Target, a HIRAN domain-containing protein from Hydrogenovibrio: MKTKSLVFPVKGHYYYSAQQAYDIGLLRPETPITLTPEPKNLQDKHAVQIWTHHFPCWLIGYVPRRKARFIGYLLEHDLIQNPALHYIRYRNQRLKLQLRVDYALPWKLRLDYWLSLLRF

Starting nanobody, numbered sequentially along the chain: QVQLQESGGGLVQAGGSLRLSCAASGSTFNIGQRGWYRQAPGKQRELVAVIYGDRTYYADSVKGRFTISRDNAKNTVYLQMDSLRPEDTAVYYCNAVEIGRYPFEYWGQGTQVTVSS

Predicted starting complex, target first:
């Protein structure tokens, strides 16, 4: 089974602790993160939080809505490997962050996921 | 599962001191990181200090004036605030982060600190 990668932006980081984490030098390429399902989220039951993994542990944003269901599926099945920051840019007082998530998805679980999308 | 209660806020003159307390109750076994944040009117909530075990971090604006500490027997964290300035006026919130497979955070209700000139 081959490992694949997803790269996607951090969403909503303006409203959380991303700027604070950047200012102290915590956010670098390969900085480990923790992905945390938020099933009680009133806006999206598939929401997945992004936390810095090491002290200080801060919520820095969310997985994009269109990626959240798939990332949540991978988390449920323990299929994610080495989630980390991929790209950090700070210019003109704007912070841009991307994550990289590696995973291996067996064909049976790929089919199971595809079928789950048909059920909503 | 975890409740946080701040106390110790109030009115103090510039240059004075206050000590805030944040008692945690409930299922506190996995609480690792504790912290203090503050929110002034019209501004976003900002970090004041965090502690996890022996490690601490302070916002630049309070370094040398504020000290975070903890008493594990009482499940309480403290914020000693010295050399207070009018710009320290805010609602102070304590925070606790449960450390495990997935982090989860709890917030207190806040305590008002007002520093008069």
């Amino acid at each position: 089974m081959k490992t694949k990668s997803l790269v996607f932006p951090v969403k909503g980081h303006y409203y959380y602790s991303a700027q604070q984490a950047y200012d102290i030098g915590l956010l670098r390429p390969e900085t480990p993160i923790t992905l945390t399902p938020e099933p009680k989220n009133l806006q999206d039951k598939h929401a997945v939080q992004i936390w810095t993994h090491h002290f200080p542990c801060w919520l820095i944003g969310y997985v994009p809505r269109r990626k959240a269901r798939f990332i949540g599926y991978l988390l449920e099945h323990d299929l994610i490997q080495n989630p980390a920051l991929h790209y950090i840019r700070y210019r003109n007082q704007r912070l841009k962050l991307q994550l990289r998530v590696d995973y291996a998805l067996p064909w049976k679980l790929r089919l199971d996921y595809w079928l789950s999308l048909l059920r909503f | 599962q975890v409740q946080l209660q701040e106390s110790g806020g109030g009115l103090v003159q510039a240059g004075g001191s206050l000590r805030l307390s944040c008692a945690a109750s409930g299922s506190t076994f996995n609480i690792g990181q504790r912290g203090w944040y503050r929110q002034a009117p019209g501004k976003q909530r900002e970090l004041v200090a965090v502690i996890y075990g022996d490690r601490t971090y302070y916002a630049d604006s309070v370094k040398g004036r504020f000290t975070i500490s903890r008493d594990n027997a009482k499940n309480t964290v403290y914020l000693q605030m010295d050399s207070l300035r009018p710009e320290d006026t805010a609602v102070y919130y304590c925070n606790a982060v449960e450390i495990g497979r997935y982090p989860f955070e709890y917030w207190g209700q806040g305590t008002q600190v007002t520093v008069s000139s």

Every structure and every effect on binding described here comes from computation, not from an experiment.

## Step 1: p.Phe29Ser

The binder's Phe29, in CDR1, has no steady contact with the target. Is p.Phe29Ser expected to enhance affinity or reduce it?

Result: Neither is expected. Ser29 makes no steady contact either, which probably explains why the ring can go. The starting design remains the incumbent, the best design so far.

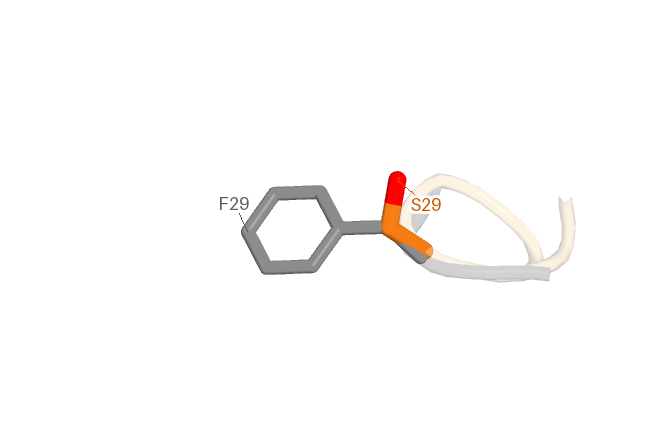
The site of p.Phe29Ser, with the old side chain gray and the new one orange; target residues, blue in close-ups, are too distant to be drawn here. These views use one predicted model apiece and draw its polar contacts as dashes; the description keeps to bonds found in a majority of the models.

## Step 2: p.Tyr52Glu

In CDR2, Tyr52 rests against the target's Phe55. Does p.Tyr52Glu leave the nanobody binding better or worse than the incumbent?

Result: Neither; predicted binding is about equal, and the mutation is not kept. Glu52 also lies against target Phe55, suggesting that this contact does not need an aromatic ring from the binder.

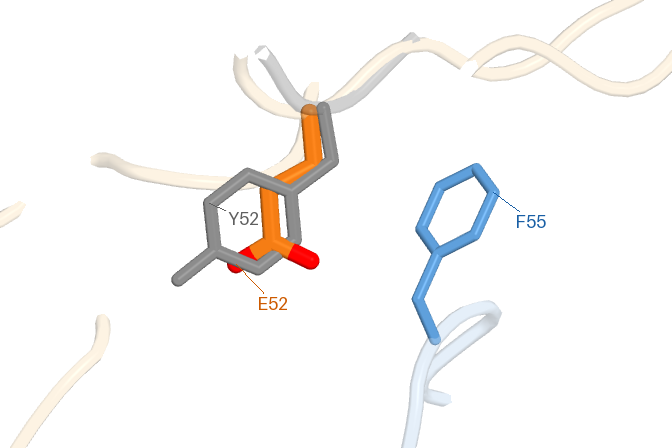
The mutation p.Tyr52Glu beside target Phe55.

## Step 3: p.Glu105Asp

Glu105, in CDR3, leans on the target's Trp51. If you tried p.Glu105Asp, what would you anticipate for binding?

Result: A predicted decline, so Glu105 stays. Asp105 still touches Trp51 and carries the same charge, but it is one methylene shorter. The extra reach of glutamate may give a better fit against the indole ring.

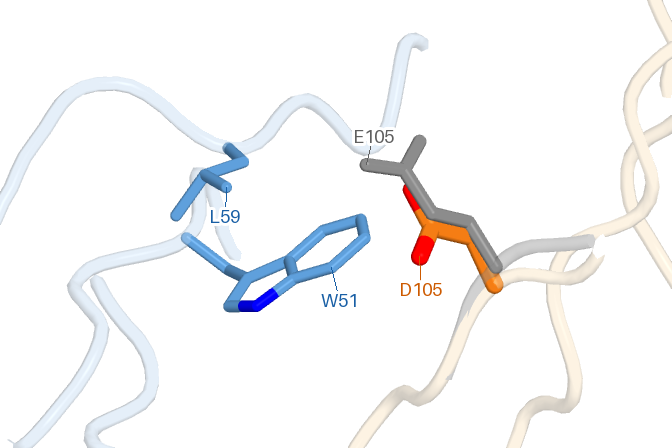
The mutation p.Glu105Asp with target Trp51 and Leu59.

## Step 4: p.Gln33Ser

Gln33, in CDR1, fits against the target's Phe55, Pro56 and Cys57 and hydrogen-bonds to the backbone of that cysteine. Which way does binding move with p.Gln33Ser?

Result: Steeply downward in the prediction, and the incumbent stands. The variant cannot be placed on the target with confidence. Serine can form hydrogen bonds, but is probably too short to reach this loop as glutamine does.

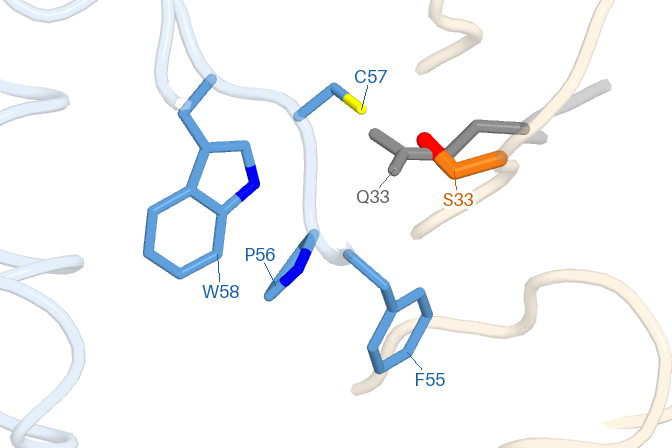
The site of p.Gln33Ser, with target Phe55, Pro56, Cys57 and Trp58.

## Step 5: p.Arg55Lys

The binder's Arg55, in CDR2, lies against the target's Phe55. Would p.Arg55Lys disrupt binding?

Result: No, modelled binding looks undisturbed. Lys55 keeps the contact, plausibly because it too is long, flexible and positively charged. With nothing gained, the incumbent keeps arginine.

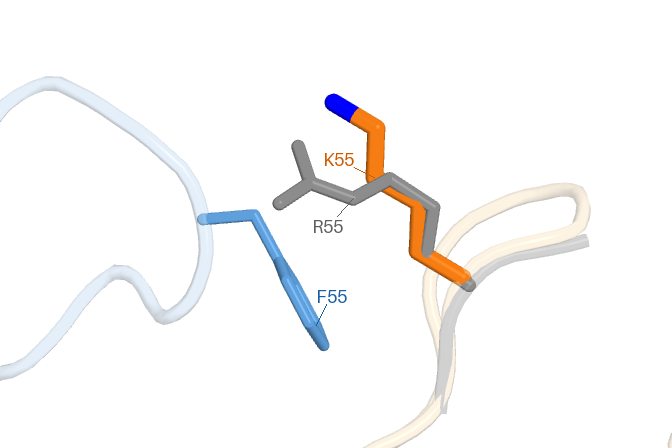
The mutation p.Arg55Lys next to target Phe55.

## Step 6: p.Tyr102Gly

Tyr102, in CDR3, covers Leu35, Thr36 and Pro37 on a target strand. Should we expect p.Tyr102Gly to raise affinity or lower it?

Result: It is expected to lower it, and is set aside. Gly102 only grazes target Thr34 and Thr36. Binder Phe104 picks up a contact with Thr36, but binder Leu47 loses its backbone hydrogen bond to target Gln20, and binder Arg101 its salt bridge to target Asp78. Removing the ring probably costs packing and loosens the loop.

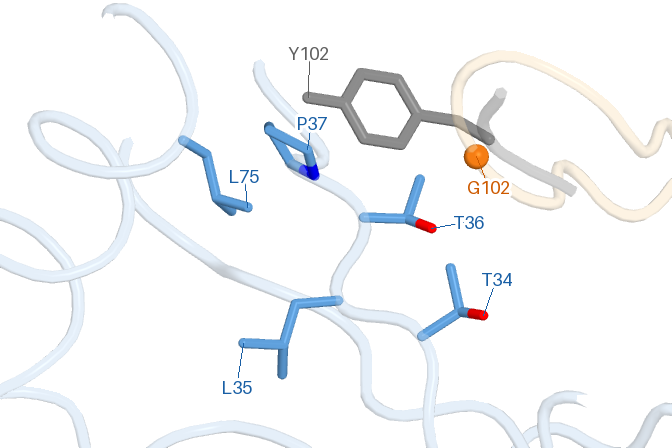
The mutation p.Tyr102Gly with target Thr34, Leu35, Thr36, Pro37 and Leu75.

## Step 7: p.Val97Arg

Val97, in CDR3, sits against the target's Trp51. Can you tell me whether p.Val97Arg makes binding better or worse than the incumbent's?

Result: Far worse, by prediction, so Val97 remains. No reliable bound arrangement emerges. A likely reason is that a space suited to a compact, nonpolar valine cannot accommodate a long, charged arginine.

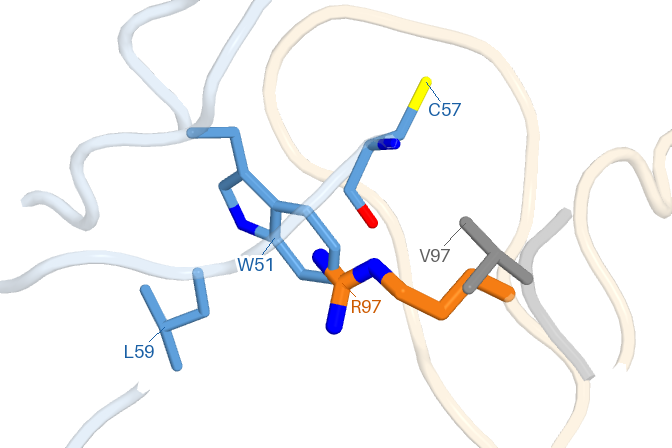
The p.Val97Arg variant laid onto the earlier design's pose, with target Trp51, Cys57 and Leu59.

## Step 8: p.Arg55Gln

Return to the binder's Arg55 and its contact with target Phe55. What outcome for binding would you anticipate from p.Arg55Gln?

Result: Essentially no predicted change, and the incumbent stays. Neutral Gln55 meets the same ring. Taken with lysine, this suggests that a flexible chain serves here with or without a positive charge.

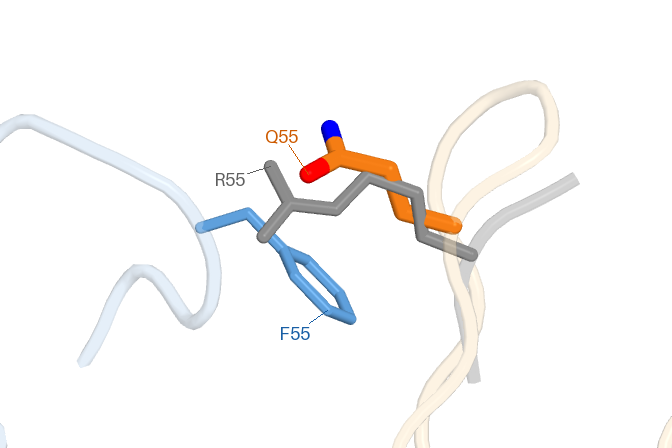
The mutation p.Arg55Gln beside target Phe55.

## Step 9: p.Glu105Leu

The binder's Glu105 is an acidic residue touching the target's aromatic Trp51. In which direction does p.Glu105Leu take binding?

Result: Far downward, as computed, so the mutation is dropped. The model finds no dependable placement for this variant. Leucine might seem a natural partner for tryptophan, but the position appears to need a carboxylate, an unbranched stem, or both.

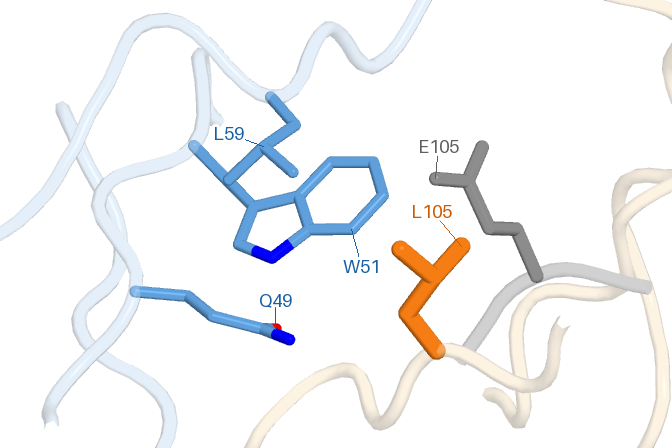
The site of p.Glu105Leu, with target Gln49, Trp51 and Leu59.

## Step 10: p.Tyr52Gly

The binder's Tyr52 is one of several CDR2 residues gathered around target Phe55. Would p.Tyr52Gly, which removes the side chain, disrupt binding?

Result: No, it enhances predicted binding, and this variant becomes the incumbent. Gly52 hardly brushes Phe55, so the contacts do not explain the gain. Glycine may relieve crowding or allow a more comfortable backbone shape, in a way that neither tyrosine nor glutamate does.

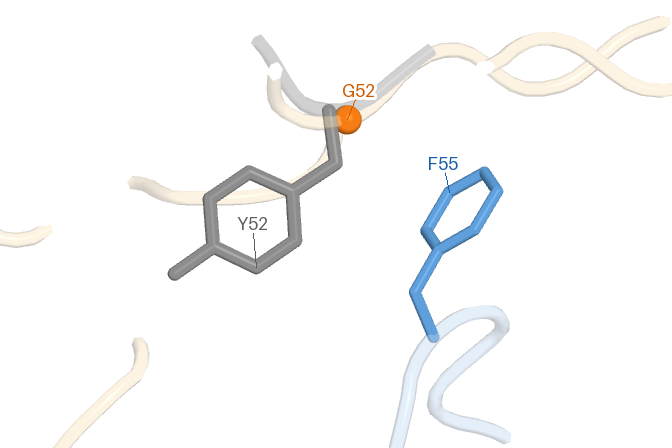
The mutation p.Tyr52Gly next to target Phe55.

## Step 11: p.Glu105Val

In the new incumbent, Glu105 still rests on target Trp51. Is p.Glu105Val expected to be affinity-enhancing or affinity-reducing?

Result: It is expected to be strongly reducing, and is not kept. Val105 touches target Thr36 and Trp51, but the binder shifts. Its framework Tyr37 trades a hydrogen bond to target Trp58 for one to the backbone of Leu59, and now lies against Trp51 and Leu59. Binder Val50 leaves target Pro56, and binder Arg101 loses its hydrogen bond to the backbone of target Leu75. Since aspartate and leucine also fall short, glutamate's length and charge probably both matter.

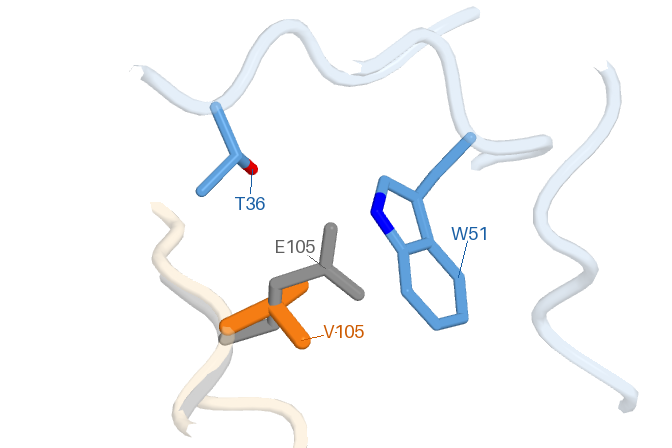
The mutation p.Glu105Val, with the old binder laid onto the new pose, near target Thr36 and Trp51.

## Step 12: p.Val50Glu

Val50, in CDR2, nestles against the target's Phe55 and Pro56. Does p.Val50Glu leave binding better or worse than the incumbent's?

Result: Much worse in the prediction, and valine is retained. The structure of the complex is too uncertain to read contacts from. Burying a carboxylate against two nonpolar rings would probably strip it of water without offering it a polar partner.

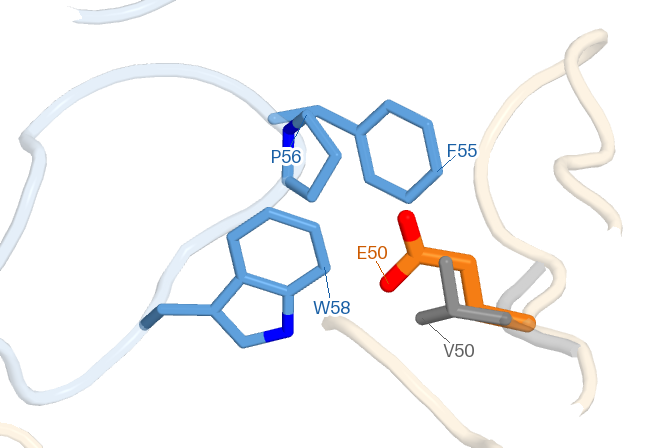
The p.Val50Glu variant laid onto the earlier design's pose, with target Phe55, Pro56 and Trp58.

## Step 13: p.Tyr57Asn

The incumbent's Tyr57, in CDR2, spans Ile24 on a target helix and Phe55 and Pro56 on a target loop. If you tried p.Tyr57Asn, what would you anticipate?

Result: A large decline in predicted binding, leaving the incumbent in place. No trustworthy binding mode is found. Small, polar asparagine presumably cannot supply the nonpolar surface that this patch calls for.

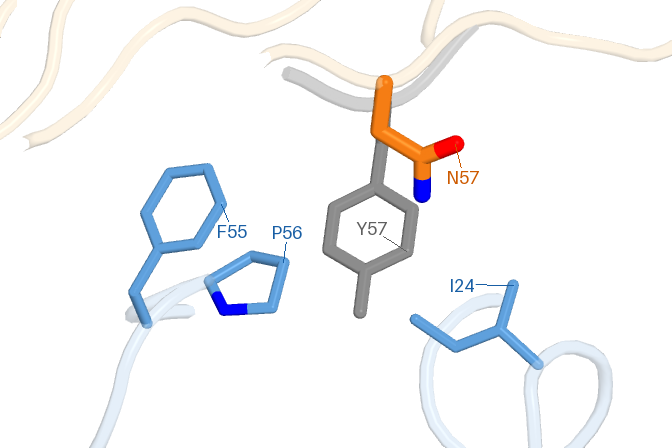
The p.Tyr57Asn variant laid onto the earlier design's pose, with target Ile24, Phe55 and Pro56.

## Step 14: p.Tyr57Leu

Stay with binder Tyr57 and its target neighbors Ile24, Phe55 and Pro56. Which direction does binding move with p.Tyr57Leu?

Result: Upward, as modelled, and Leu57 joins Gly52 in the incumbent. Leucine gives up Ile24 but holds on to Phe55 and Pro56. Being similar in size to asparagine, it suggests that nonpolar packing against the loop is what counts, while tyrosine's ring and hydroxyl are dispensable.

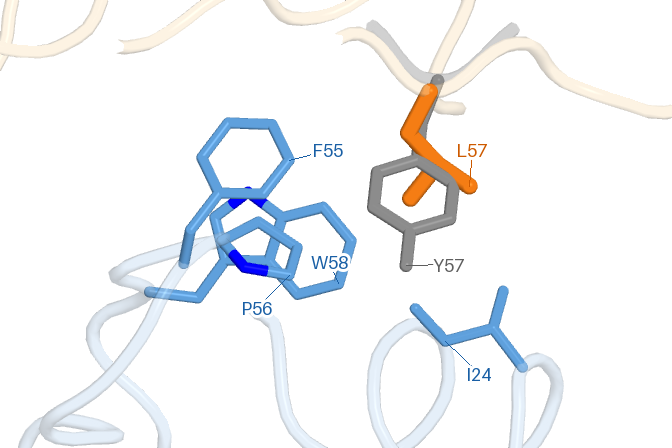
The mutation p.Tyr57Leu with target Ile24, Phe55, Pro56 and Trp58.

## Step 15: p.Leu57Ala

The binder now presents Leu57 to target Phe55 and Pro56. Would trimming it with p.Leu57Ala disrupt binding?

Result: Yes, predicted binding is severely disrupted, so leucine stays. The binder changes position, and Ala57 meets target Pro56 and Trp58 but not Phe55. The hydrogen bond from the backbone of binder Leu47 to target Gln20 disappears, as does the contact of binder Tyr102 with target Leu35. Being nonpolar is apparently not enough without the bulk to fill the space.

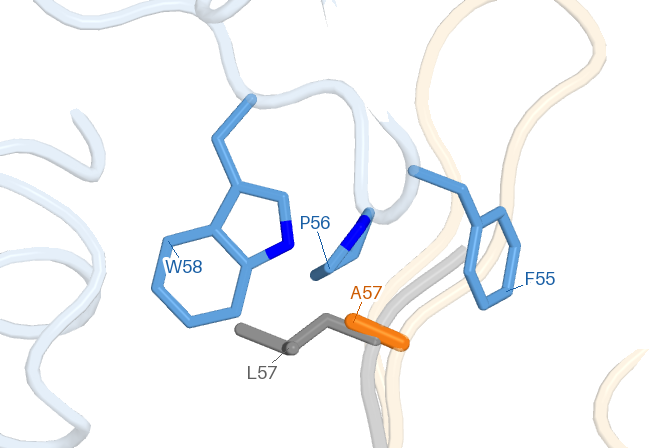
The mutation p.Leu57Ala, with the old binder laid onto the new pose, near target Phe55, Pro56 and Trp58.

## Step 16: p.Arg55Phe

Binder Arg55 still lies against the ring of target Phe55. Would you expect p.Arg55Phe to enhance affinity or reduce it?

Result: It is expected to reduce it, and arginine remains. The new phenylalanine touches the target's Phe55 and Pro56, while binder Leu57 exchanges target Phe55 for Trp58. A rigid ring may compete with leucine for room, although lysine and glutamine are imperfect comparisons because those variants still carry Tyr52 and Tyr57.

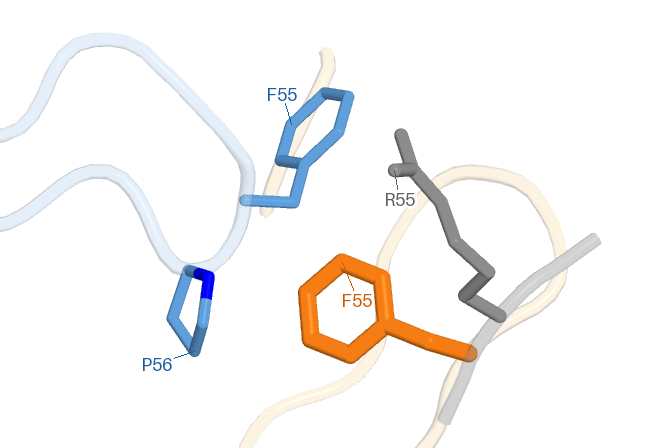
The binder mutation p.Arg55Phe beside the target's own Phe55 and Pro56.

## Step 17: p.Gln33Phe

Binder Gln33 keeps its contacts with target Phe55, Pro56 and Cys57, including the hydrogen bond to the Cys57 backbone. Is binding better or worse than the incumbent's after p.Gln33Phe?

Result: Far worse, as computed, and the incumbent is unchanged. Where this variant would sit is unclear. Phenylalanine is bulky and its side chain cannot make that hydrogen bond. Together with serine, it points to a need for both glutamine's reach and its polar tip.

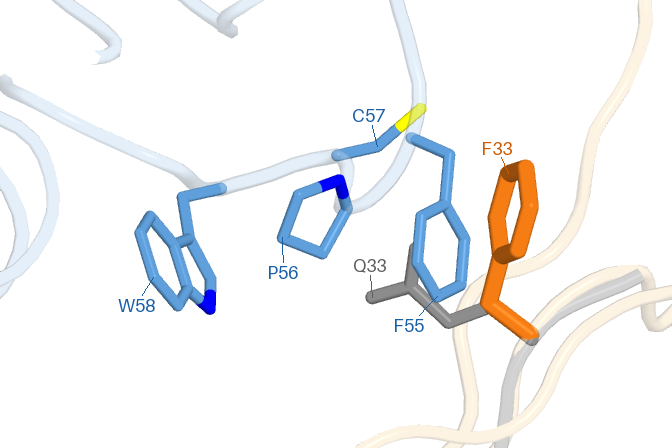
The site of p.Gln33Phe, with target Phe55, Pro56, Cys57 and Trp58.

## Step 18: p.Pro103Asn

Pro103, in CDR3, touches the target's Thr34, Thr36 and Trp51. What would you anticipate for binding if you tried p.Pro103Asn?

Result: A predicted improvement, and the mutation is carried forward. Asn103 stays against Trp51, and its backbone hydrogen-bonds to target Thr36. Elsewhere, binder Leu57 gains target Trp58, while binder Tyr102 loses target Leu35. Replacing proline frees the backbone and supplies an amide hydrogen, so the benefit may owe more to the main chain than to asparagine itself.

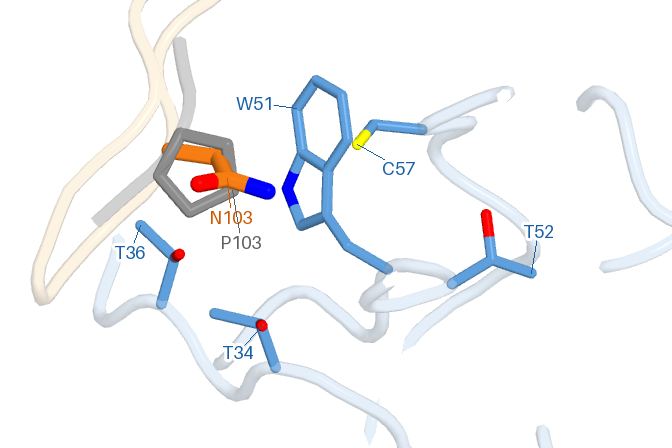
The mutation p.Pro103Asn with target Thr34, Thr36, Trp51, Thr52 and Cys57.

## What this target wants

The best design overall carries p.Tyr52Gly + p.Tyr57Leu + p.Pro103Asn. Its interface is modelled with confidence, and it is predicted to bind far better than the starting nanobody.

Final sequence: QVQLQESGGGLVQAGGSLRLSCAASGSTFNIGQRGWYRQAPGKQRELVAVIGGDRTLYADSVKGRFTISRDNAKNTVYLQMDSLRPEDTAVYYCNAVEIGRYNFEYWGQGTQVTVSS

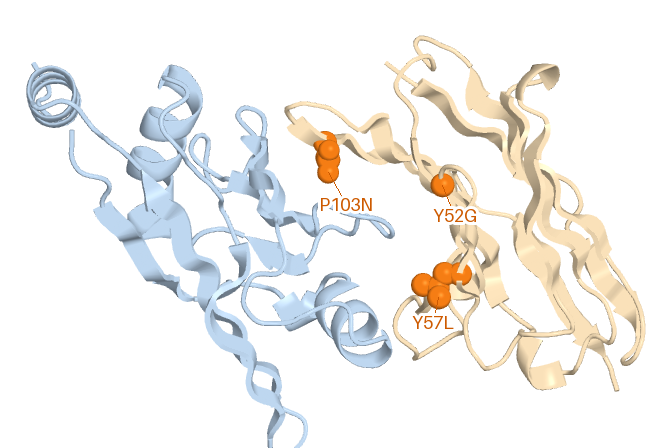
The whole final complex, with the target pale blue, the binder pale orange and the side chains that differ from the start as orange spheres.

The predictions favor a binder that holds two surfaces. The first is the target loop from Phe55 to Trp58. Here they favor glutamine at binder position 33 to reach the Cys57 backbone, nonpolar valine at 50, and a sizeable hydrophobic residue at 57, with leucine ahead of tyrosine. Glycine does best among the residues tried at 52, while 55 accepts flexible side chains, positive or neutral.

The second surface is formed by the target strands bearing Thr36 and Trp51. Against these, the predictions favor the binder's compact Val97, aromatic Tyr102, a backbone able to hydrogen-bond at 103, and the full length and charge of Glu105. Hydrogen bonds from binder Tyr37, Leu47 and Arg101 to target Trp58, Gln20 and Leu75, respectively, complete the modelled interface, though no mutation tests them directly.

The predictions argue against charged replacements for the binder's Val50 or Val97, a small or polar substitute for Leu57, an aromatic ring at 55, stripping the side chain from Tyr102, and exchanging Gln33 or Glu105 for something shorter or more hydrophobic.